# Reading a Nanobody Interface on Aquaporin Z, One Mutation at a Time

## The target and its site

The target is aquaporin Z from *Streptococcus*; aquaporins are membrane channels that conduct water. The chain modelled here is short and may be only one domain of the protein.

Target sequence: MKEFLMEKIQTSQPYTNAELAWLLENIGHPVPAIRDELVYASFCHIFLEGLVTREQAQSLLQFSQETSPLSLESSTLK

The binder is a nanobody, a single antibody domain that usually makes contact through three loops, CDR1, CDR2 and CDR3. Residues in both chains are numbered sequentially.

Starting nanobody: EVQLVESGGGLVQAGGSLRLSCVASGIISSNSLLAWYRQPPGNERDWVATIYGAIAGAADSVKGRFTVSRDNAKNTLYLQMNSLEPEDTATYYCWDSHRRIWGQGTLVTVSS

Co-folded model of the target and the binder:
């Protein structure tokens, strides 16, 4: 998953539920290269290019409002 | 006191199916990041599947065979496991990221 997602940031392909689930599970990852350079960067990429469905976007917005400032809709606020 | 209780584990033949349940004694928020992990004998705990809202996904090793779901009205997290293989033998744990708690685990043994 990790290596695949590192390459996927270079594309404009839609994200699957499996990929989004992995990203959500790894938001708090202790390794900075994974947490910041992969997970945060992936959410930034998703937000800027709209690479998710409406339902996925609604779930991500709900996540940002309730648990983590790292959500793309409000992730720049801490 | 809030607790997570897994059930549905047991002995099953390869190619078989099981449905695991994880029931919370309190109300699980719909915004809780819920997951299944498994620990094979003598190995580290591995991620299996995660669900949040409409986002439900599983690790590549179980993709297409395992499905995570939840019933918020029953405060229950499910794992539907199909086409089971001996490598799926493990203790399965549920995880609530909001409360940061693990369940006690349920043992799944898949015989060849």
């Amino acid at each position: 998953m990790k290596e695949f997602l590192m390459e996927k940031i270079q594309t404009s392909q839609p994200y699957t539920n499996a990929e989004l689930a992995w990203l959500l599970e790894n938001i708090g990852h202790p390794v900075p290269a994974i947490r910041d350079e992969l997970v945060y960067a992936s959410f930034c990429h998703i937000f800027l290019e709209g690479l998710v469905t409406r339902e996925q976007a609604q779930s991500l917005l709900q996540f940002s409002q309730e648990t983590s400032p790292l959500s793309l809709e409000s992730s720049t606020l801490k | 006191e809030v607790q997570l209780v897994e059930s549905g584990g047991g002995l099953v033949q390869a190619g078989g199916s099981l449905r695991l349940s994880c029931v919370a004694s309190g109300i699980i928020s719909s915004n809780s990041l819920l997951a299944w992990y498994r620990q094979p004998p003598g190995n580290e705990r591995d991620w299996v599947a995660t669900i949040y809202g409409a986002i439900a996904g599983a690790a590549d090793s179980v993709k297409g065979r395992f499905t995570v779901s939840r019933d918020n009205a029953k405060n229950t997290l499910y794992l539907q496991m199909n086409s089971l293989e001996p490598e799926d033998t493990a203790t399965y744990y549920c995880w609530d990221s909001h409360r940061r708690i693990w369940g006690q685990g349920t043992l799944v043994t898949v015989s060849s």

The site is mostly helical. L20, A21, L24, L60 and F63 offer a greasy surface, while E25, E55 and E66 add negative charge around it. At the start, the binder's I55 lay on the greasy part, its T50 and Y37 hydrogen-bonded to E25, and its N31 and Y52 reached E66.

Both the structures and the binding outcomes described here are computed predictions from models of the complex, not measurements. Each candidate was compared with the current lead, and replaced it only if it ranked higher.

## CDR1 and CDR2 near E66

The first candidate carried S30G in CDR1 and Y52R in CDR2. It ranked far lower than the starting design, which remained the lead. S30 had no steady contact, but Y52 had rested against the target's S59, Q62 and F63 and hydrogen-bonded to E66 and to the backbone of Q62 and F63. The model could not place the new complex reliably. Arginine could in principle pair with E66, but it lacks tyrosine's aromatic ring, which may have mattered beside F63.

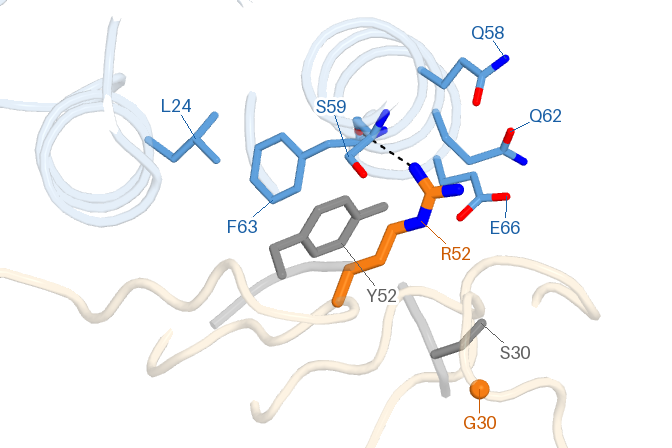
Close-up of Y52R and S30G near the target's L24, S59, Q62, F63 and E66, with the old side chain in gray, the new one in orange and target residues in blue. Here and below, any dashes link polar atoms that lie close in one sampled model; the text counts only contacts that most of the models share.

The next candidate combined N31S in CDR1 with H98T in CDR3. Predicted binding was stronger, and it became the current lead. N31 had hydrogen-bonded to the target's E66; S31 only rested against it. Position 98 had no steady contact before or after. The contacts therefore do not explain the gain.

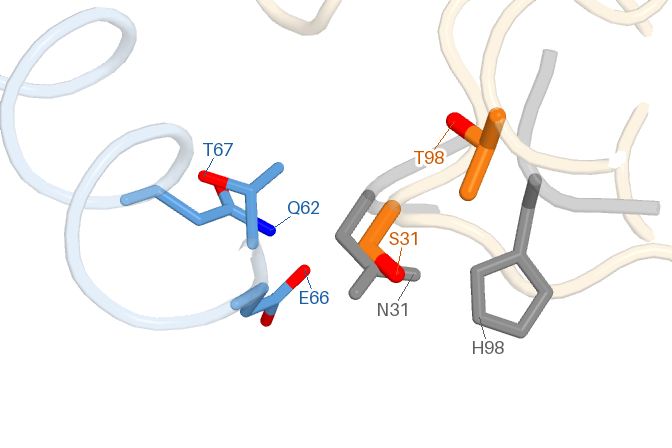
Close-up of N31S and H98T near the target's Q62, E66 and T67.

## From E55 across to E25

A54L in CDR2 was then paired with W95V in CDR3. The modelled interaction was essentially unchanged, and the current lead stayed. L54 kept what A54 had: contact with the target's E55 and a hydrogen bond from its own backbone to S59. W95 had hydrogen-bonded to E25, a link that valine's nonpolar side chain cannot make. Losing it carried no visible net cost here, though L54 could have masked one.

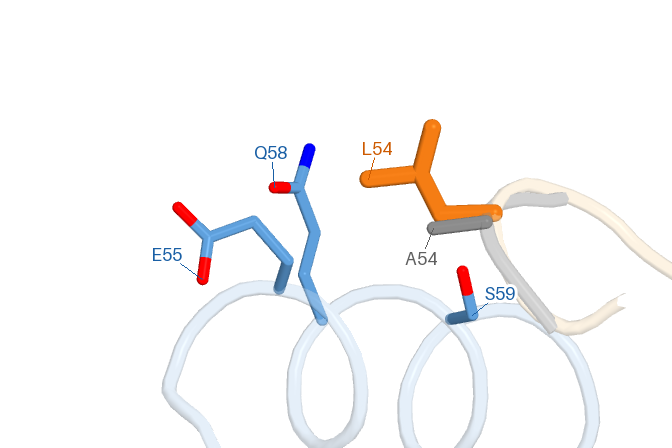
Close-up of A54L near the target's E55, Q58 and S59.

Two CDR2 mutations followed, T50S and G57Y. This candidate heavily underperformed the current lead in silico and was dropped. T50 had hydrogen-bonded to the target's E25, and serine keeps the hydroxyl group that makes such a bond possible. G57 had only skimmed N17, A18 and A21, so a bulky tyrosine may have crowded that surface. With no reliable placement, the two effects cannot be separated.

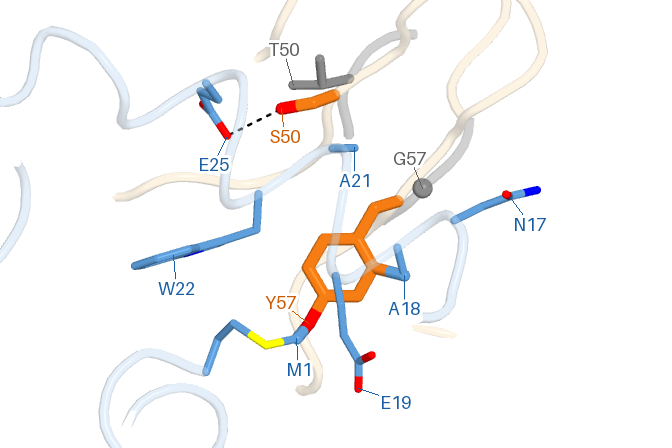
Close-up of G57Y and T50S near the target's N17, A18, A21, W22 and E25.

## CDR1 over L24, E25 and F63

In CDR1, S29T was tried together with L33Y. The pair was predicted to improve binding and became the current lead. Residue 29 made no steady contact in either version. L33 had lain against the target's L24 and F63; Y33 kept both and added contact with E25, including hydrogen bonds to that residue and its backbone. Tyrosine offers both an aromatic ring and a polar hydroxyl, which plausibly suits a greasy patch edged by a glutamate. Elsewhere, the binder's D60 gained a hydrogen bond to the backbone of M1, while I55 lost its contact with Q56.

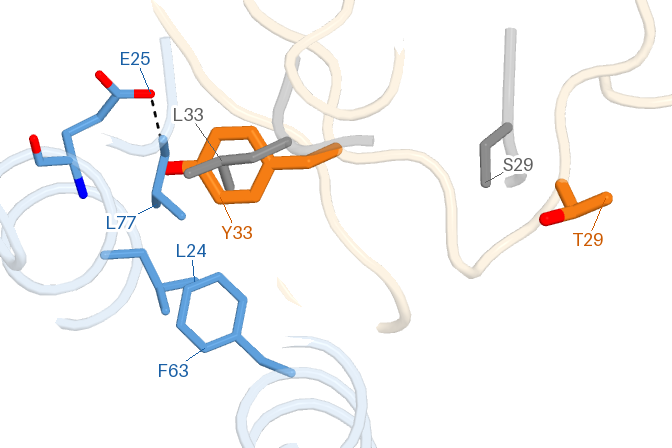
Close-up of L33Y and S29T near the target's L24, E25, F63 and L77.

## CDR2 beside E66 and A18

G53K and A58M, both in CDR2, came next. Together they were predicted to impair binding severely, so the current lead stood. G53 had only grazed the target's S59, whereas K53 lay against Q62 and formed a salt bridge with E66, as opposite charges can. A58 and M58 alike made only slight contact with A18. Meanwhile, Y33 lost its hydrogen bonds to E25 and bonded to the backbone of L24 instead. That loss may have outweighed the new salt bridge.

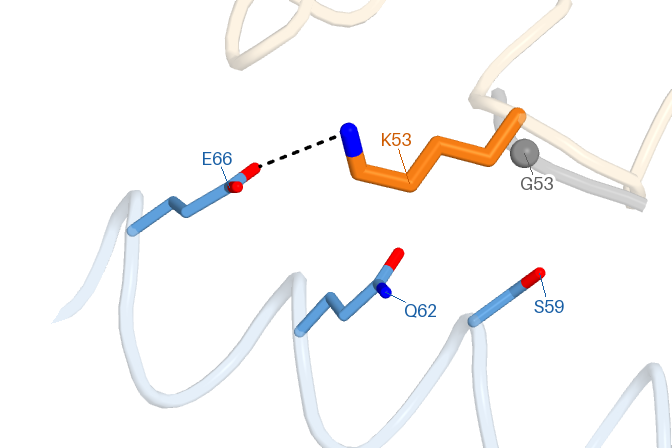
Close-up of G53K near the target's S59, Q62 and E66.

## I55 and its neighbor A56

The following candidate changed two adjacent CDR2 residues, I55V and A56F. It ranked far below the current lead, which was kept. I55 had nestled among the target's L20, A21, L24, S59 and L60, while A56 only brushed N17. Valine is still greasy but smaller, so it may have filled the site less well; the large phenylalanine may also have been hard to fit. The model gave no dependable pose to settle the matter.

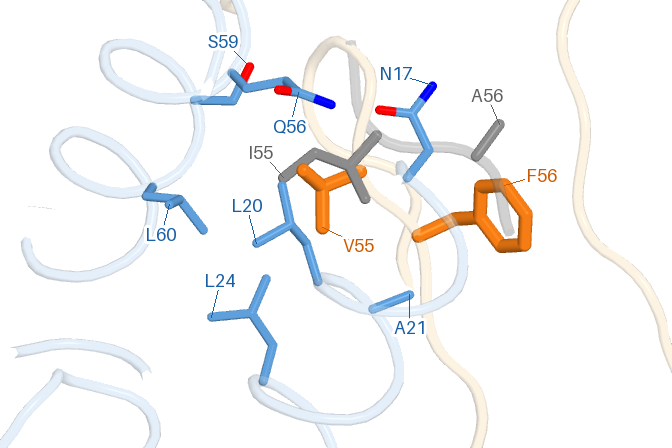
Close-up of I55V and A56F near the target's N17, L20, A21, L24, S59 and L60.

A56F was then tried with S97V in CDR3, leaving I55 intact. Predicted binding was much weaker, and the current lead remained. S97 had no steady contact with the target, and again no trustworthy placement emerged. A56F was thus present in two poor candidates, which casts suspicion on its bulk without isolating it.

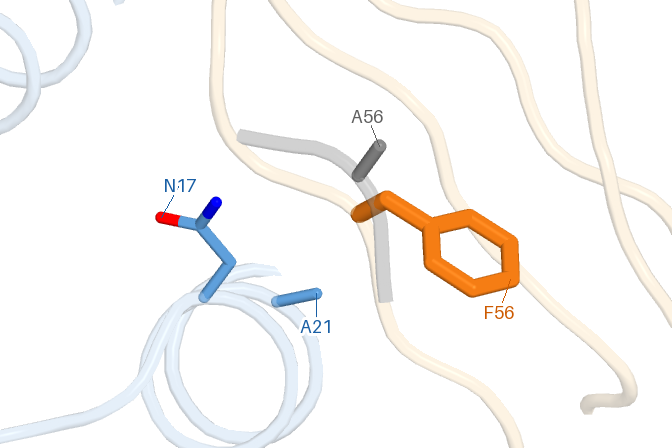
Close-up of A56F near the target's N17 and A21.

## CDR1 and CDR3 around Q62 and E66

S31Y in CDR1 was joined by T98H in CDR3, which restored the starting histidine. This candidate outperformed the current lead in silico and replaced it. S31 had made only slight contact with the target's Q62 and E66; Y31 settled against S59 and Q62. T98 had touched nothing steadily, whereas H98 hydrogen-bonded to E66. The broader tyrosine surface and the new polar contact may both have helped, but their shares are unknown.

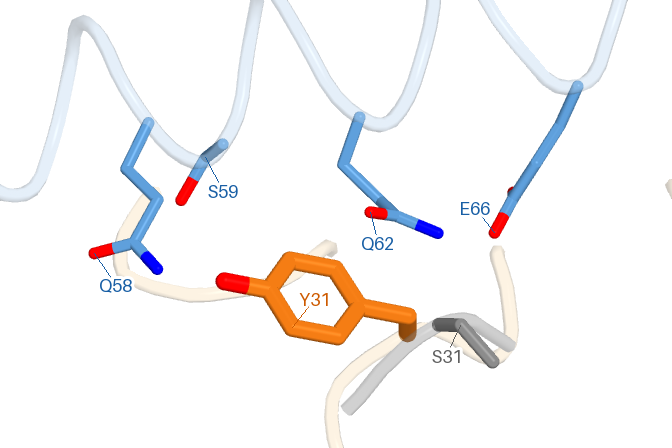
Close-up of S31Y near the target's Q58, S59, Q62 and E66.

## Y52, CDR1 and the neighboring glycine

Returning to CDR2, one candidate combined Y52S with A54Q. The modelled interaction became far weaker, leaving the current lead in place. Y52 had lain against the target's S59, Q62 and F63 and hydrogen-bonded to E66 and the backbone of F63. Serine is polar but much smaller and has no ring, so it probably could not replace that contact. A54Q changed too, and the pose was unreliable, so the blame cannot be assigned firmly.

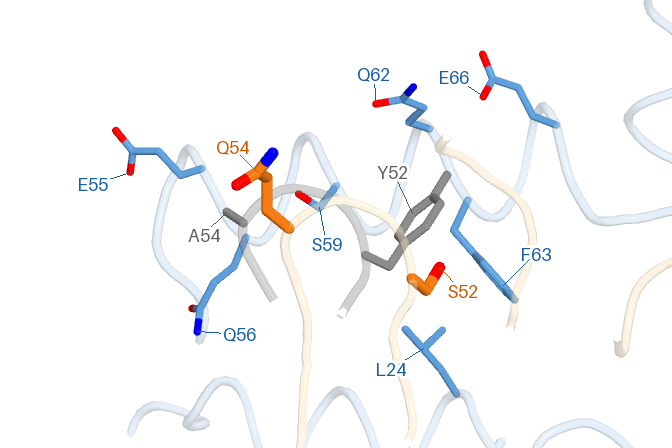
Close-up of Y52S and A54Q near the target's E55, S59, Q62, F63 and E66.

Y31N and Y33L put the starting residues back at two CDR1 positions. The result ranked far lower, and the current lead was retained. N31 regained a hydrogen bond to the target's E66, and L33 still lay on L24 and F63. Gone, however, were Y33's hydrogen bonds to E25, which leucine's nonpolar side chain cannot form. That is a likely contributor, alongside the lost contact between D60 and M1.

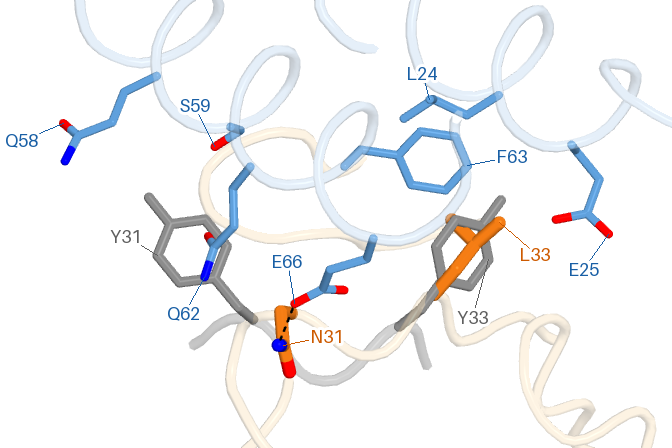
Close-up of Y33L and Y31N near the target's L24, E25, S59, Q62, F63 and E66.

Y31N appeared again, this time with G53E in CDR2. Binding was predicted to be greatly impaired, and the lead did not change. Y31 had rested on the target's S59 and Q62, and G53 had just touched S59. A glutamate here would add negative charge near E66, a possible source of repulsion, but no confident arrangement was available to test that idea.

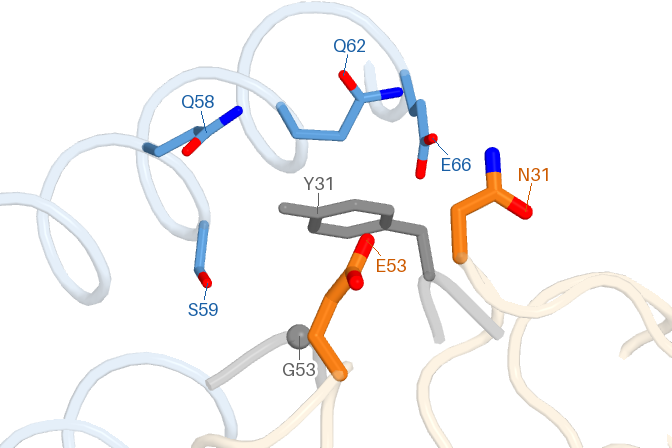
Close-up of Y31N and G53E, laid onto the earlier design's pose, near the target's S59, Q62 and E66.

## CDR1 and CDR3 together

Y33I in CDR1 was combined with H98Y in CDR3. This candidate fell far behind the current lead, which was kept. The nanobody adopted a different pose, with I33 against the target's I27 and F63 and Y98 against G28. The hydrogen bonds from Y33 to E25 and from H98 to E66 both disappeared. Isoleucine, like leucine, cannot supply the polar half of tyrosine's role.

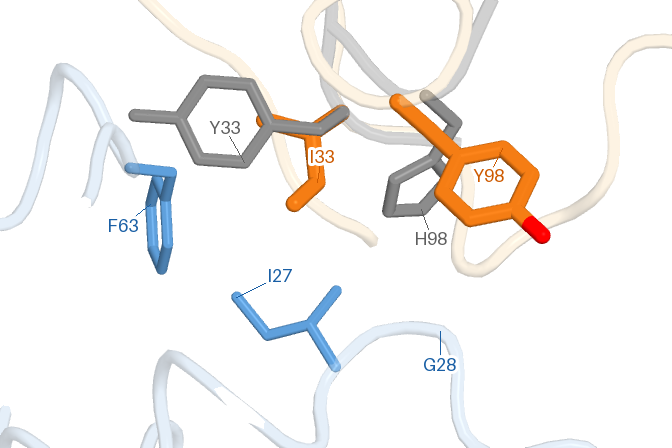
Close-up of Y33I and H98Y, with the old binder laid onto the new pose, near the target's I27, G28 and F63.

## CDR2 from E25 to E55

The neighbors G53 and A54 were changed together, as G53D and A54I. Predicted binding was drastically weaker, so the current lead held. G53 had made only slight contact with the target's S59, while A54 had lain against E55 and hydrogen-bonded to S59 through its backbone. The acidic D53 may have been unwelcome near E66, but the model offered no clear pose, and A54I could also have contributed.

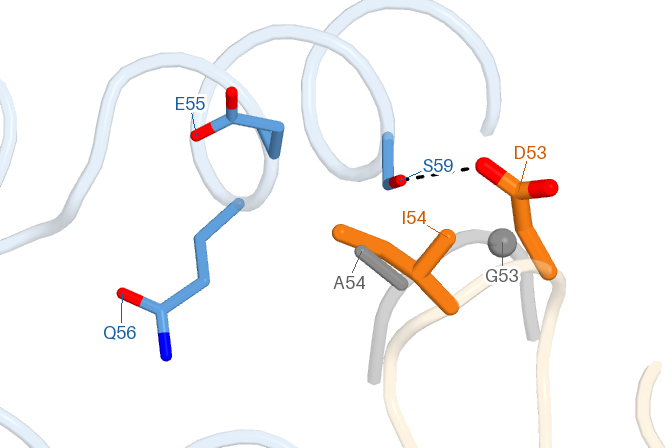
Close-up of A54I and G53D near the target's E55, Q56 and S59.

I55N in CDR2 was next paired with H98Y in CDR3. It ranked far lower than the current lead and was not carried forward. I55 had covered the target's L20, A21, L24, S59 and L60, and H98 had hydrogen-bonded to E66. Asparagine is polar, a poor match for that greasy surface, though H98Y may have added to the damage.

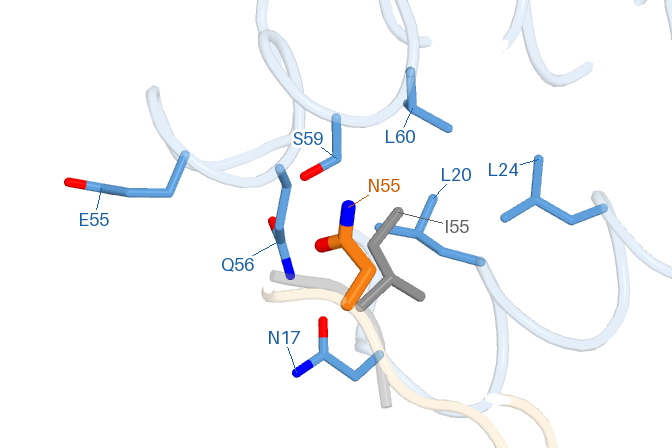
Close-up of I55N, laid onto the earlier design's pose, near the target's L20, L24, S59 and L60.

Another CDR2 pair was T50G with Y52P. The candidate underperformed by a wide margin in silico, and the current lead stayed. T50 had contacted and hydrogen-bonded to the target's E25; glycine has no side chain to do so. Proline likewise lacks the ring and hydroxyl with which Y52 met F63 and E66. Either loss could matter, and no reliable pose separated them.

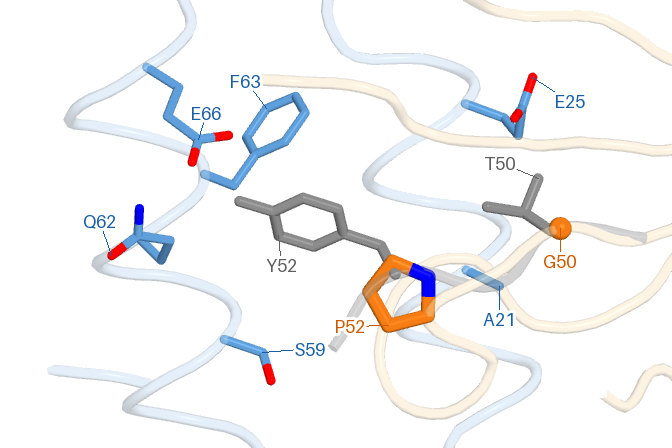
Close-up of Y52P and T50G, laid onto the earlier design's pose, near the target's E25, S59, Q62, F63 and E66.

## The best design

The best design overall was the one that introduced S31Y and T98H. Relative to the start it carries S29T, N31Y and L33Y, and it ranked far higher. Its modelled interface is only moderately confident.

Final nanobody: EVQLVESGGGLVQAGGSLRLSCVASGIITSYSYLAWYRQPPGNERDWVATIYGAIAGAADSVKGRFTVSRDNAKNTLYLQMNSLEPEDTATYYCWDSHRRIWGQGTLVTVSS

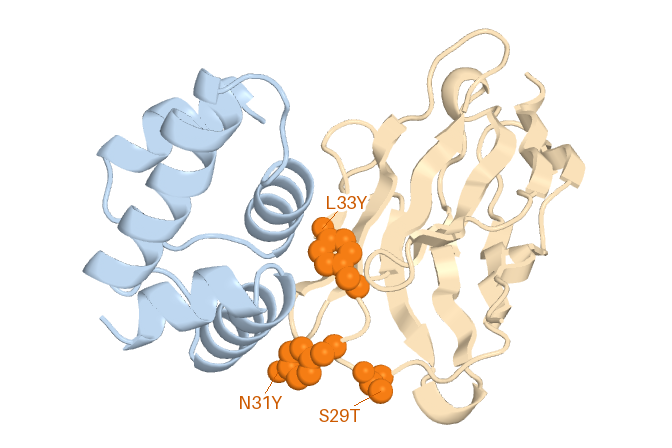
The whole final complex, with the target in pale blue, the binder in pale orange and the side chains that differ from the start as orange spheres.

## What this target wants from a binder

The predictions favor a greasy center with polar contacts around it. At position 55, they favor isoleucine against L20, A21, L24 and L60; the smaller valine and polar asparagine both came with large losses, though never alone. At 33, they favor tyrosine, which can cover L24 and F63 while bonding to E25. Leucine and isoleucine kept only the greasy part of that role.

Tyrosine also looks best at 52, where arginine, serine and proline all appeared in poor candidates, and at 31, where it rests on S59 and Q62. Threonine at 50 and histidine at 98 are favored for their hydrogen bonds to E25 and E66, but the evidence is less direct: threonine at 98 once accompanied a gain, while tyrosine there appeared only in failures.

The predictions advise against adding charge at G53, whether positive or negative, and against bulk at A56 and perhaps G57. Position 54 tolerated leucine, but not glutamine or isoleucine in the combinations tried. Because mutations came in pairs, most of these lessons remain provisional. The broadest one is that a new contact, even a salt bridge to E66, is not expected to help if it costs the contacts already holding E25.